Client: My target is a bacterial DUF3601 domain-containing protein, possibly just one domain of it. Its sequence is MSRFEVGKCYRVKKSFTALRDKFETGELLTYKESAYSRYDGITGHIFRDETPSTRVWDIYDGDTPDFGDLFEEVR

My starting binder is an antibody Fv, numbered sequentially along each chain: VH: QVQLQQSGAELVRPGASVTLSCKASGYGFFIFFIHWVKQTPVHGLEWIGTITVIFEKIAYNQKFKGKAILTAGKSSSTAYMELRSLTSEDSAVYYCTGGEDIAAYWGQGTLVTVSA VL: DVVMTQTPLSLPVSLGDQASISCRSSQSIVDIFGDTQLHWYLQKPGQSPNLLIYKVSNRYSGVPDRFSGSGSGTDFTLKISRVEAEDLGVYFCSQEVQLPLTFGGGTKLEIK

The two are predicted to dock like this:
């Protein structure tokens, strides 16, 4: 269920707080990779912002967020 | 050549605390997780807990909650484990082990002896 | 907790023998990606454990091909086709699917 492609830029559609990081409407993020921790039960979608810093959208097992509600691809 | 270098042997008194360290070299600090493992002749290998670095999360074995406190220094490529309120049951060899996907790298172990 | 049961506890051999070590898990250790997180380690005398086999059957880098792993479900086997002196020590299996992470009790491979 990966909606992200490595190296592509995405815009945050609406502000939200993940488990670790905050995301604000309009921010531009370059997708790097996804990682899973079986020790924590968390999938992380890892981005680079423009500063550049790492941003992590981390999701617990069993949660089913709608990626399209939060991100849109920028061509 | 990735190495996990652990701190030296500890001889401590009951009731004290001790902090063990595990420093990663060869990769810098981008090992994805570090496990801490206790080894005794009676109980064998027991998992204490895991730090998952990128998520800044710690998972503990319920047996060791309150006994062990795991931390990591991002800038120093070093993981730490504090053992609190030591008793003779805490005498053991303690290992750190980790990697990107599997626990491929092991420290040399730290002997902790708790003696009255 | 997932209990990992190894047999035998001690395995005396002569150099050149084939050796076989069993590990049984008390429940499934297949993760959400379909990988079986069953790993084998060798702890030689005076050393820390060293990874031999990961995810049932994959030899770690530098591990000789005389080591092989197999199994499915809850039953797993490590085989050594021709035991050498450097293979002596204690073998452990482990699972990394369910917390707490657990290890087998060990199998000591030693000379008759």
């Amino acid at each position: 269920m990966s909606r992200f492609e490595v190296g592509k830029c995405y815009r945050v559609k609406k502000s939200f707080t993940a488990l670790r990081d905050k995301f604000e409407t309009g921010e531009l993020l370059t997708y790097k990779e996804s990682a899973y921790s079986r020790y924590d039960g968390i999938t992380g979608h890892i981005f680079r912002d423009e500063t550049p810093s790492t941003r992590v959208w981390d999701i617990y097992d069993g949660d089913t967020p709608d990626f399209g509600d939060l991100f849109e691809e920028v061509r | 050549q990735v190495q996990l270098q652990q701190s030296g042997a500890e001889l401590v008194r009951p009731g004290a605390s001790v902090t063990l360290s595990c420093k990663a070299s060869g990769y810098g600090f981008f090992i994805f997780f570090i496990h801490w493992v206790k080894q005794t002749p009676v109980h064998g290998l027991e998992w204490i807990g895991t730090i998952t670095v990128i998520f800044e999360k710690i998972a503990y074995n319920q047996k060791f909650k309150g006994k062990a406190i795991l931390t990591a220094g991002k800038s120093s490529s070093t993981a730490y484990m504090e053992l609190r309120s030591l008793t003779s049951e805490d005498s053991a060899v303690y290992y750190c082990t980790g990697g990107e996907d599997i626990a491929a790298y092991w420290g040399q172990g730290t002997l902790v002896t708790v003696s009255a | 907790d997932v209990v990992m049961t190894q047999t035998p506890l001690s395995l005396p051999v002569s150099l050149g023998d084939q050796a076989s070590i069993s590990c049984r898990s008390s429940q499934s250790i297949v993760d959400i990606f379909g990988d079986t997180q069953l790993h084998w380690y060798l702890q030689k005398p005076g050393q820390s454990p060293n990874l031999l086999i990961y995810k049932v059957s994959n030899r770690y880098s530098g591990v000789p091909d005389r080591f092989s792993g197999s199994g499915s479900g809850t039953d797993f086997t490590l085989k050594i086709s021709r035991v050498e002196a450097e293979d002596l020590g204690v073998y452990f299996c482990s699972q990394e699917v369910q917390l707490p992470l657990t290890f087998g009790g060990g199998t000591k491979l030693e000379i008759k």

Where is the site?

Consultant: It spans target strand residues including Glu33, Tyr36, Ser37, Ile42, Ile46 and Val56, plus loop residues Arg20, Arg38, Tyr39 and Asp40. The structures here are predicted, and every verdict on binding comes from computed assessments of their interfaces rather than from measurement. Each mutant is compared with the parent, the best design so far.

Client: Light-chain Phe33, in CDR-L1, rests against target Tyr36. Might the Phe33Met mutant be expected to bind more poorly?

Consultant: Yes, much poorer binding is expected. No reliable pose emerges, so there are no contacts to explain the loss.

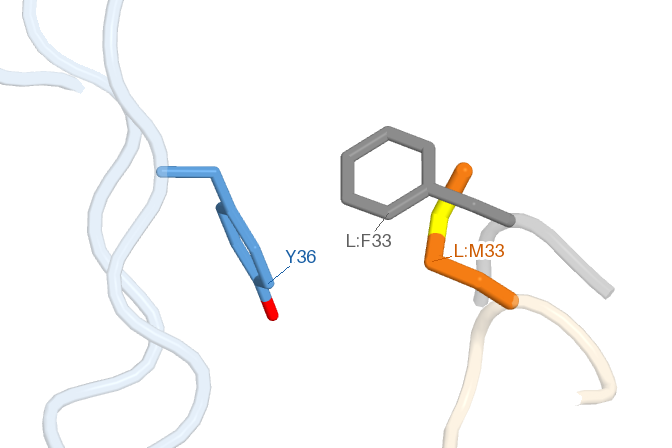
Light-chain Phe33Met beside target Tyr36, with the old side chain gray, the new one orange and target residues blue. Each close-up shows one of several predicted models, with close polar atoms joined by dashes; the discussion ignores those that don't recur across predictions.

Client: Heavy-chain Gly28, in CDR-H1, has no consistent target contact. In what direction, if any, would Gly28Asp move binding?

Consultant: Upward, by prediction, so this mutant becomes the parent. Asp28 lies near target Glu33, a like charge that hardly explains a gain. However, heavy-chain Phe32 leaves target Ala35, Tyr36 and Ser37, while heavy-chain Phe30 settles onto Ile46, Thr54 and Val56. Replacing flexible glycine may favor a loop shape that supports this largely hydrophobic contact.

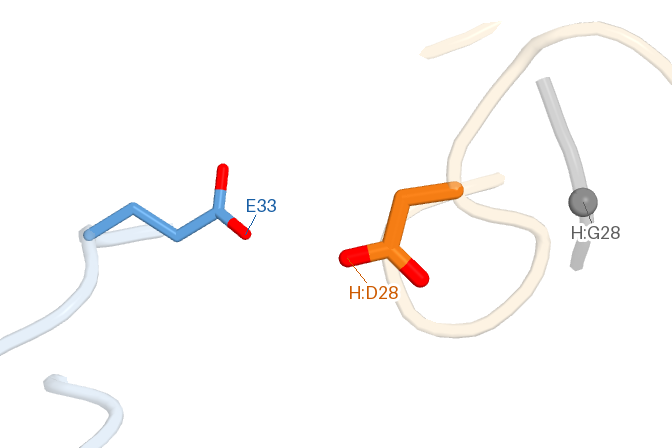
Heavy-chain Gly28Asp near target Glu33, with the old binder laid onto the new pose.

Client: Light-chain Leu99, in CDR-L3, lies against target Tyr39. We are deciding which designs to keep, so should Leu99Ser bind worse than the parent?

Consultant: Yes, far worse in the prediction. Serine makes no lasting target contact. Light-chain Glu96 gains a salt bridge to target Arg38 and trades its backbone hydrogen bond with Tyr39 for a side-chain one. A small polar residue probably cannot replace leucine's cover of the ring.

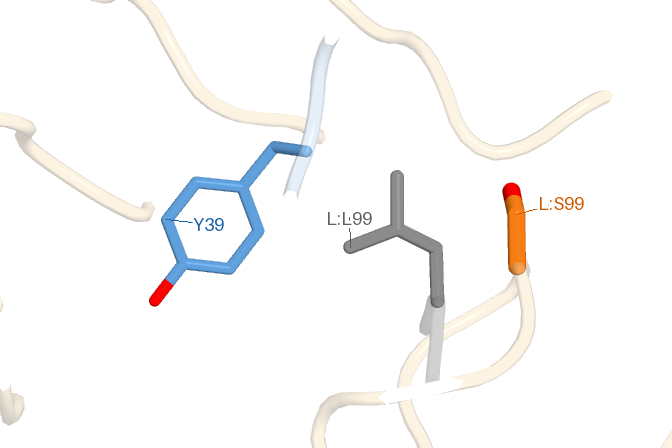
Light-chain Leu99Ser with target Tyr39.

Client: Does light-chain Leu99Ile, at that same Tyr39 contact, leave binding unchanged?

Consultant: No, predicted binding drops sharply. Isoleucine also loses the contact, and light-chain Glu96 again swaps backbone bonding for side-chain interactions. Hydrophobicity alone seems insufficient: leucine branches farther from the backbone, which may let it reach the ring.

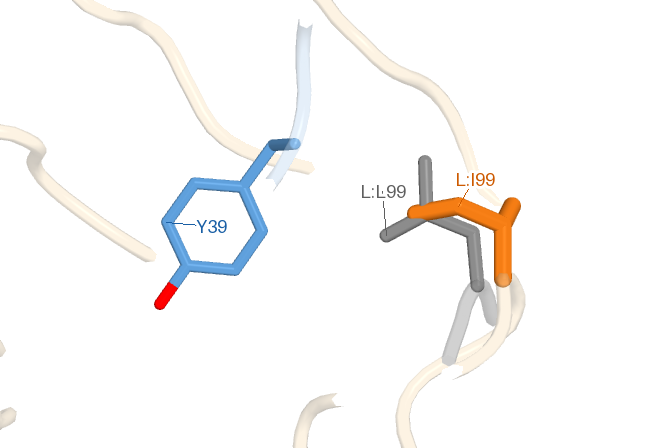
Light-chain Leu99Ile with target Tyr39.

Client: Heavy-chain Asp101, in CDR-H3, holds target Arg38 through a salt bridge and a backbone hydrogen bond. I'm worried Asp101Tyr might wreck binding. Should I be?

Consultant: Yes, binding is predicted to worsen greatly, and the mutant has no dependable pose. Tyrosine removes the charge pairing and probably adds too much bulk.

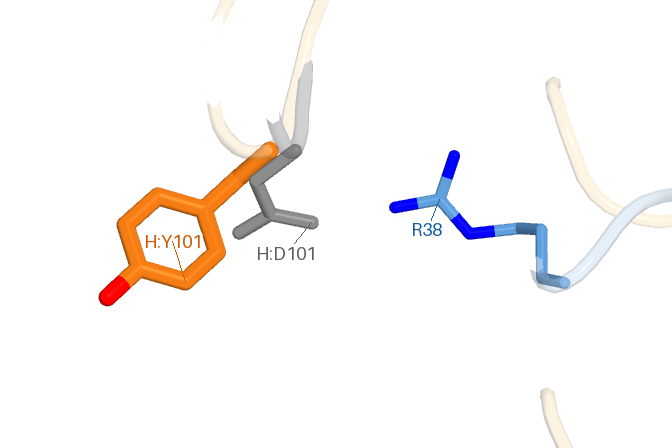
Heavy-chain Asp101Tyr near target Arg38, with the mutant laid onto the parent's pose.

Client: For my report, what is the expected effect of heavy-chain Asp101Asn on that Arg38 partner and on binding?

Consultant: It is expected to diminish binding, though less than tyrosine. Asparagine keeps the backbone hydrogen bond but loses the salt bridge. Since it is nearly aspartate's size, the charge itself appears valuable, and a new bridge from light-chain Glu96 to Arg38 does not seem to compensate.

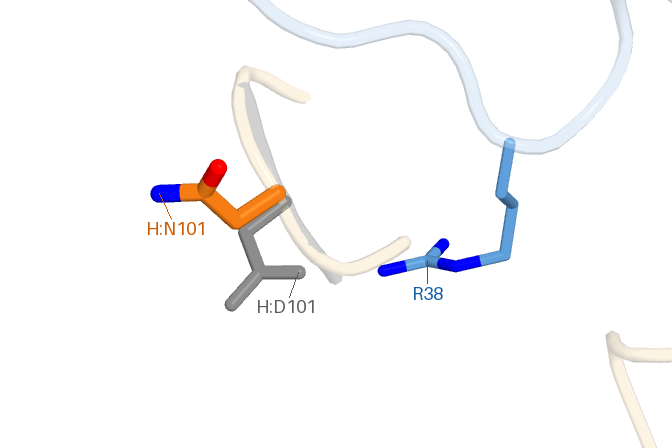
Heavy-chain Asp101Asn with target Arg38.

Client: Might heavy-chain Asp101Trp, again replacing Arg38's partner, be expected to bind more poorly?

Consultant: Yes, far poorer binding is expected, with no trustworthy pose. Taken together, the substitutions suggest that losing the charge hurts and adding a large ring hurts more.

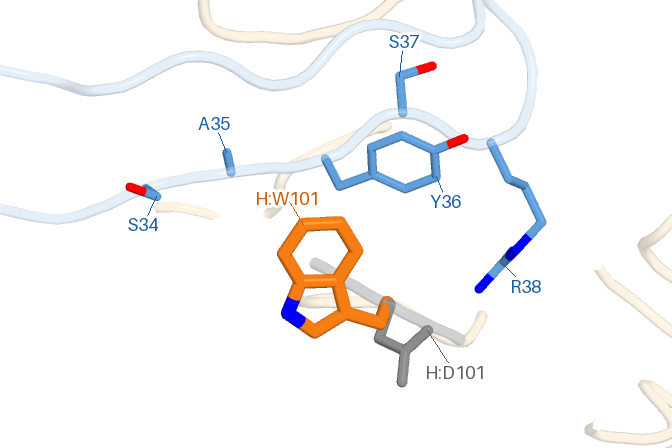
Heavy-chain Asp101Trp near target Ser34, Ala35, Tyr36, Ser37 and Arg38, with the mutant laid onto the parent's pose.

Client: Light-chain Leu101, in CDR-L3, also touches target Tyr39. Which way, if any, would Leu101Phe move binding?

Consultant: Steeply downward, by prediction. The complex cannot be placed with confidence. Several binder side chains already surround Tyr39, so a larger, rigid ring may not fit.

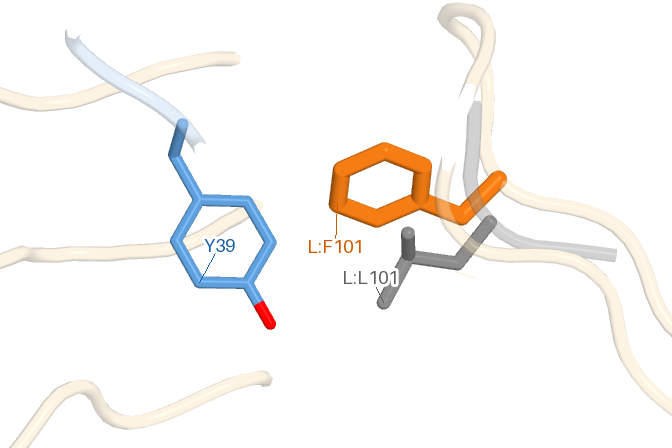
Light-chain Leu101Phe with target Tyr39.

Client: Heavy-chain Phe55, in CDR-H2, covers target Ser37, Ile42, Thr43, Gly44 and Asp58. Should Phe55Leu bind worse than the parent?

Consultant: Yes, it is predicted to be much worse. The pose shifts, leaving leucine against target Asp40, Ile42 and Tyr60, with a backbone hydrogen bond to Asp40. Heavy-chain Phe30 loses target Thr54 and Val56. Glycine has no side chain, so the surface around Gly44 may need a broad, flat ring to fill it.

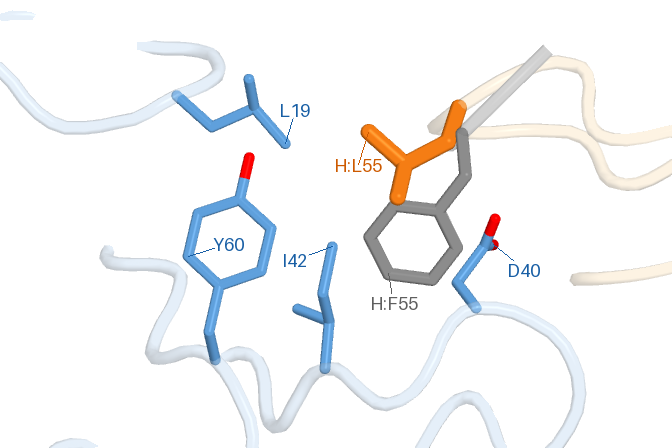
Heavy-chain Phe55Leu with target Leu19, Asp40, Ile42 and Tyr60, the old binder laid onto the new pose.

Client: Does heavy-chain Phe55His, on that same patch around Gly44, leave binding unchanged?

Consultant: No, predicted binding falls a long way, and no convincing pose is found. Histidine is flat but smaller and more polar, so the patch seems to want phenylalanine's size and hydrophobicity as well as its shape.

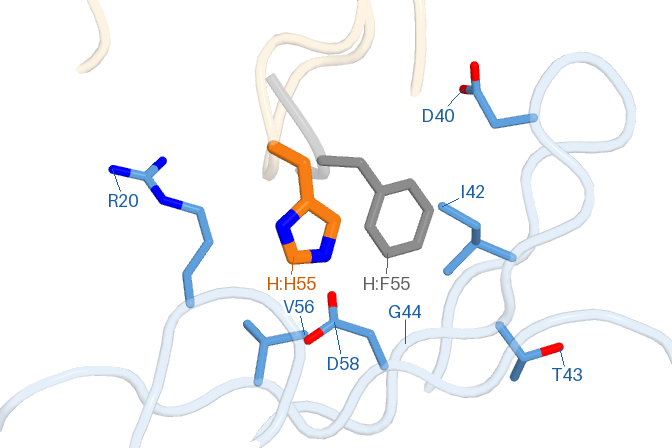
Heavy-chain Phe55His near target Arg20, Asp40, Ile42, Thr43, Gly44, Val56 and Asp58, with the mutant laid onto the parent's pose.

Client: Light-chain Asp31, in CDR-L1, only grazes target Arg38. Should I worry about Asp31Tyr?

Consultant: Yes, binding is predicted to worsen severely, with no reliable pose. So faint a contact does not explain that. Aspartate might support the loop or offer favorable charge near Arg38, or tyrosine might crowd it.

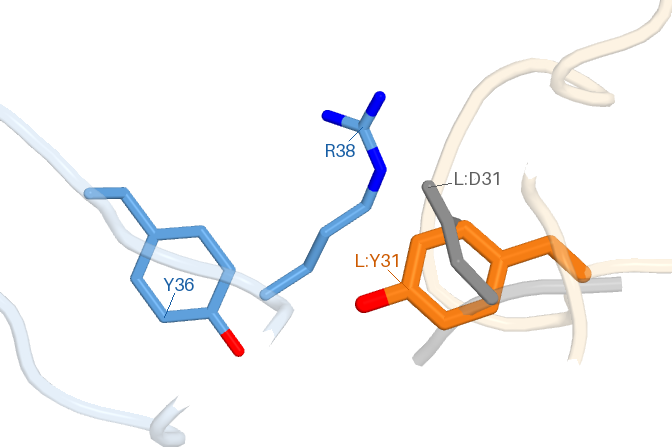
Light-chain Asp31Tyr with target Tyr36 and Arg38.

Client: Heavy-chain Phe30, in CDR-H1, sits on target Ile46, Thr54 and Val56. Briefly, what is the expected effect of Phe30Ile?

Consultant: It is expected to diminish binding greatly. Isoleucine merely brushes Thr54, and is probably too short to span this patch of strand residues.

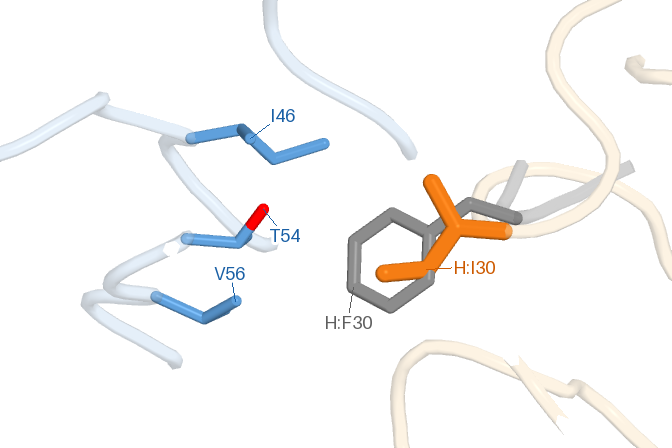
Heavy-chain Phe30Ile with target Ile46, Thr54 and Val56.

Client: In the parent, light-chain Glu96 of CDR-L3 makes backbone hydrogen bonds with target Arg38 and Tyr39. Might Glu96Gln be expected to bind more poorly?

Consultant: No, it should bind better by prediction, and it becomes the parent, keeping heavy-chain Asp28. The backbone bonds persist, while heavy-chain His35 loses its contact with Tyr39. These contacts do not explain the gain. Glutamate has no salt bridge in the preceding parent, so a neutral amide may be less costly to bury.

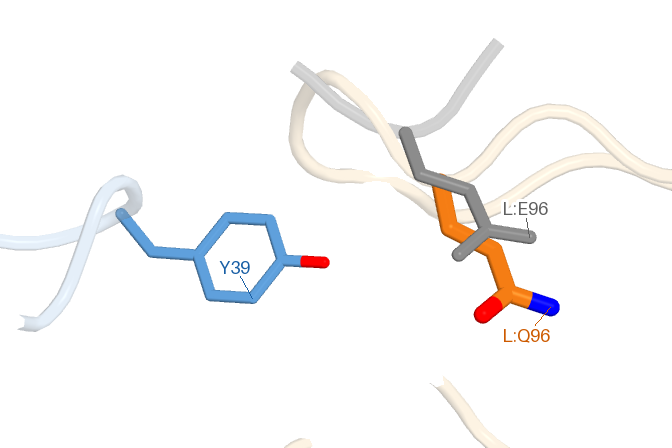
Light-chain Glu96Gln with target Tyr39.

Client: Back at light-chain Phe33, against target Tyr36, in what direction would Phe33Pro move binding, if any?

Consultant: In neither; predicted binding stays about level, and the parent stands. Both Pro33 and light-chain Ile32 are out of contact with Tyr36, so that packing looks dispensable here. The contacts leave open why methionine fared so badly in the starting design, though proline might help preserve the loop's turn.

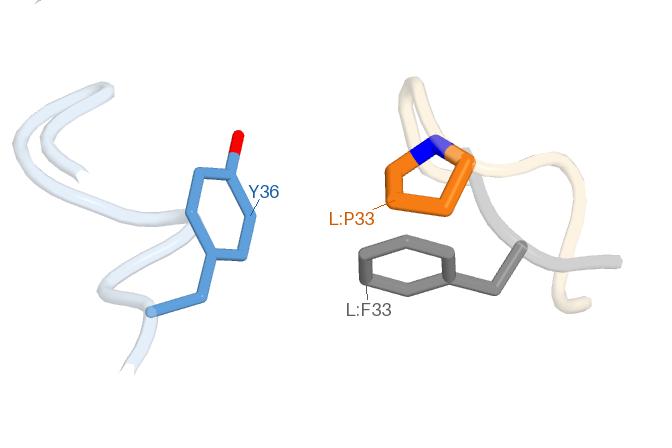
Light-chain Phe33Pro with target Tyr36.

Client: Light-chain Gln96 has those backbone bonds with target Arg38 and Tyr39. Should Gln96Asp bind worse than the parent?

Consultant: Yes, worse according to the prediction. Aspartate keeps the bonds and even adds a salt bridge to Arg38. Both acids trail glutamine, which suggests that burying a charge here costs more than pairing it returns.

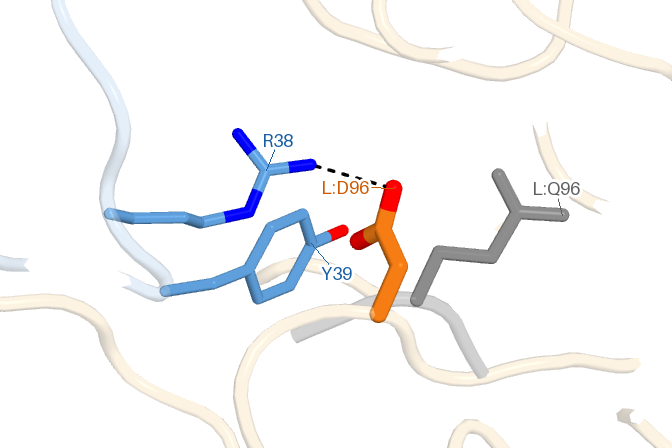
Light-chain Gln96Asp with target Arg38 and Tyr39.

Client: Light-chain Val97, in CDR-L3, only skims target Arg38 and Tyr39. Does Val97Ile leave binding unchanged?

Consultant: Yes, essentially unchanged in the model, so it is not carried forward. Isoleucine touches the same residues just as lightly, and its extra carbon apparently finds little to do.

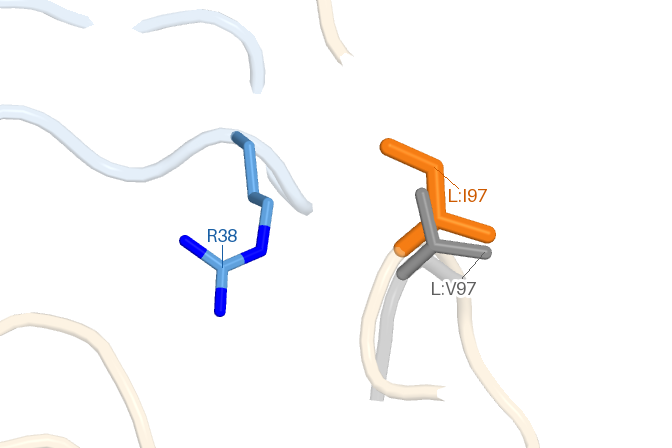
Light-chain Val97Ile with target Arg38.

Client: Heavy-chain Phe55 still covers the target patch around Gly44. With light-chain Gln96 now present, should I worry about Phe55Leu?

Consultant: Yes, binding is again predicted to worsen greatly. The pose shifts, and leucine meets target Leu19, Asp40 and Tyr60, while heavy-chain Phe30 loses Thr54. The same result in both parents suggests that the ring helps set the binder's position.

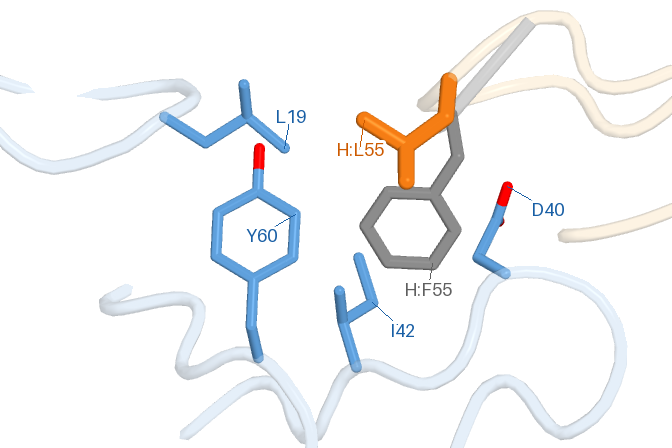
Heavy-chain Phe55Leu with target Leu19, Asp40, Ile42 and Tyr60, the old binder laid onto the new pose.

Client: Heavy-chain Glu100, in CDR-H3, has no stable contact with the target. What is the expected effect of Glu100Arg?

Consultant: It is expected to have no real effect, and the parent stays. Arginine forms a salt bridge with target Glu33, and heavy-chain Glu56 gains packing against target Arg20. Competition from water and the cost of ordering a long side chain may cancel the benefit.

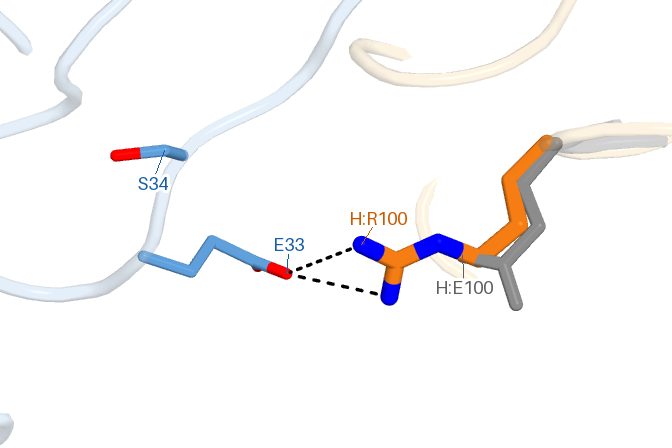
Heavy-chain Glu100Arg with target Glu33 and Ser34.

Client: Which design comes out best overall?

Consultant: The one carrying heavy-chain Gly28Asp and light-chain Glu96Gln. It is predicted to bind far better than the start, although its modelled interface is only moderately confident. Its sequence is VH: QVQLQQSGAELVRPGASVTLSCKASGYDFFIFFIHWVKQTPVHGLEWIGTITVIFEKIAYNQKFKGKAILTAGKSSSTAYMELRSLTSEDSAVYYCTGGEDIAAYWGQGTLVTVSA VL: DVVMTQTPLSLPVSLGDQASISCRSSQSIVDIFGDTQLHWYLQKPGQSPNLLIYKVSNRYSGVPDRFSGSGSGTDFTLKISRVEAEDLGVYFCSQQVQLPLTFGGGTKLEIK

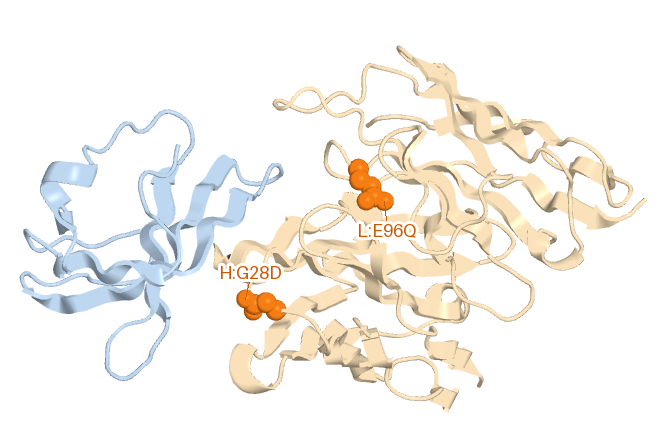
The whole final complex, with the target pale blue, the binder pale orange and the side chains that differ from the start as orange spheres.

Client: What does this target want from a binder?

Consultant: The predictions favor phenylalanine at heavy-chain 30, over target Ile46, Thr54 and Val56, and at heavy-chain 55, over Ile42 and Gly44. Target Arg38 is best served by a small acid, heavy-chain Asp101, and target Tyr39 by leucines at light-chain 99 and 101. Light-chain 96 does best as neutral glutamine, and heavy-chain 28 does better as aspartate than glycine, perhaps through loop shape.

They argue against shrinking either phenylalanine, reshaping those leucines, placing large rings at heavy-chain 101 or light-chain 31, or using methionine at light-chain 33. An added salt bridge is not enough by itself: neither light-chain Asp96 nor heavy-chain Arg100 improves predicted binding.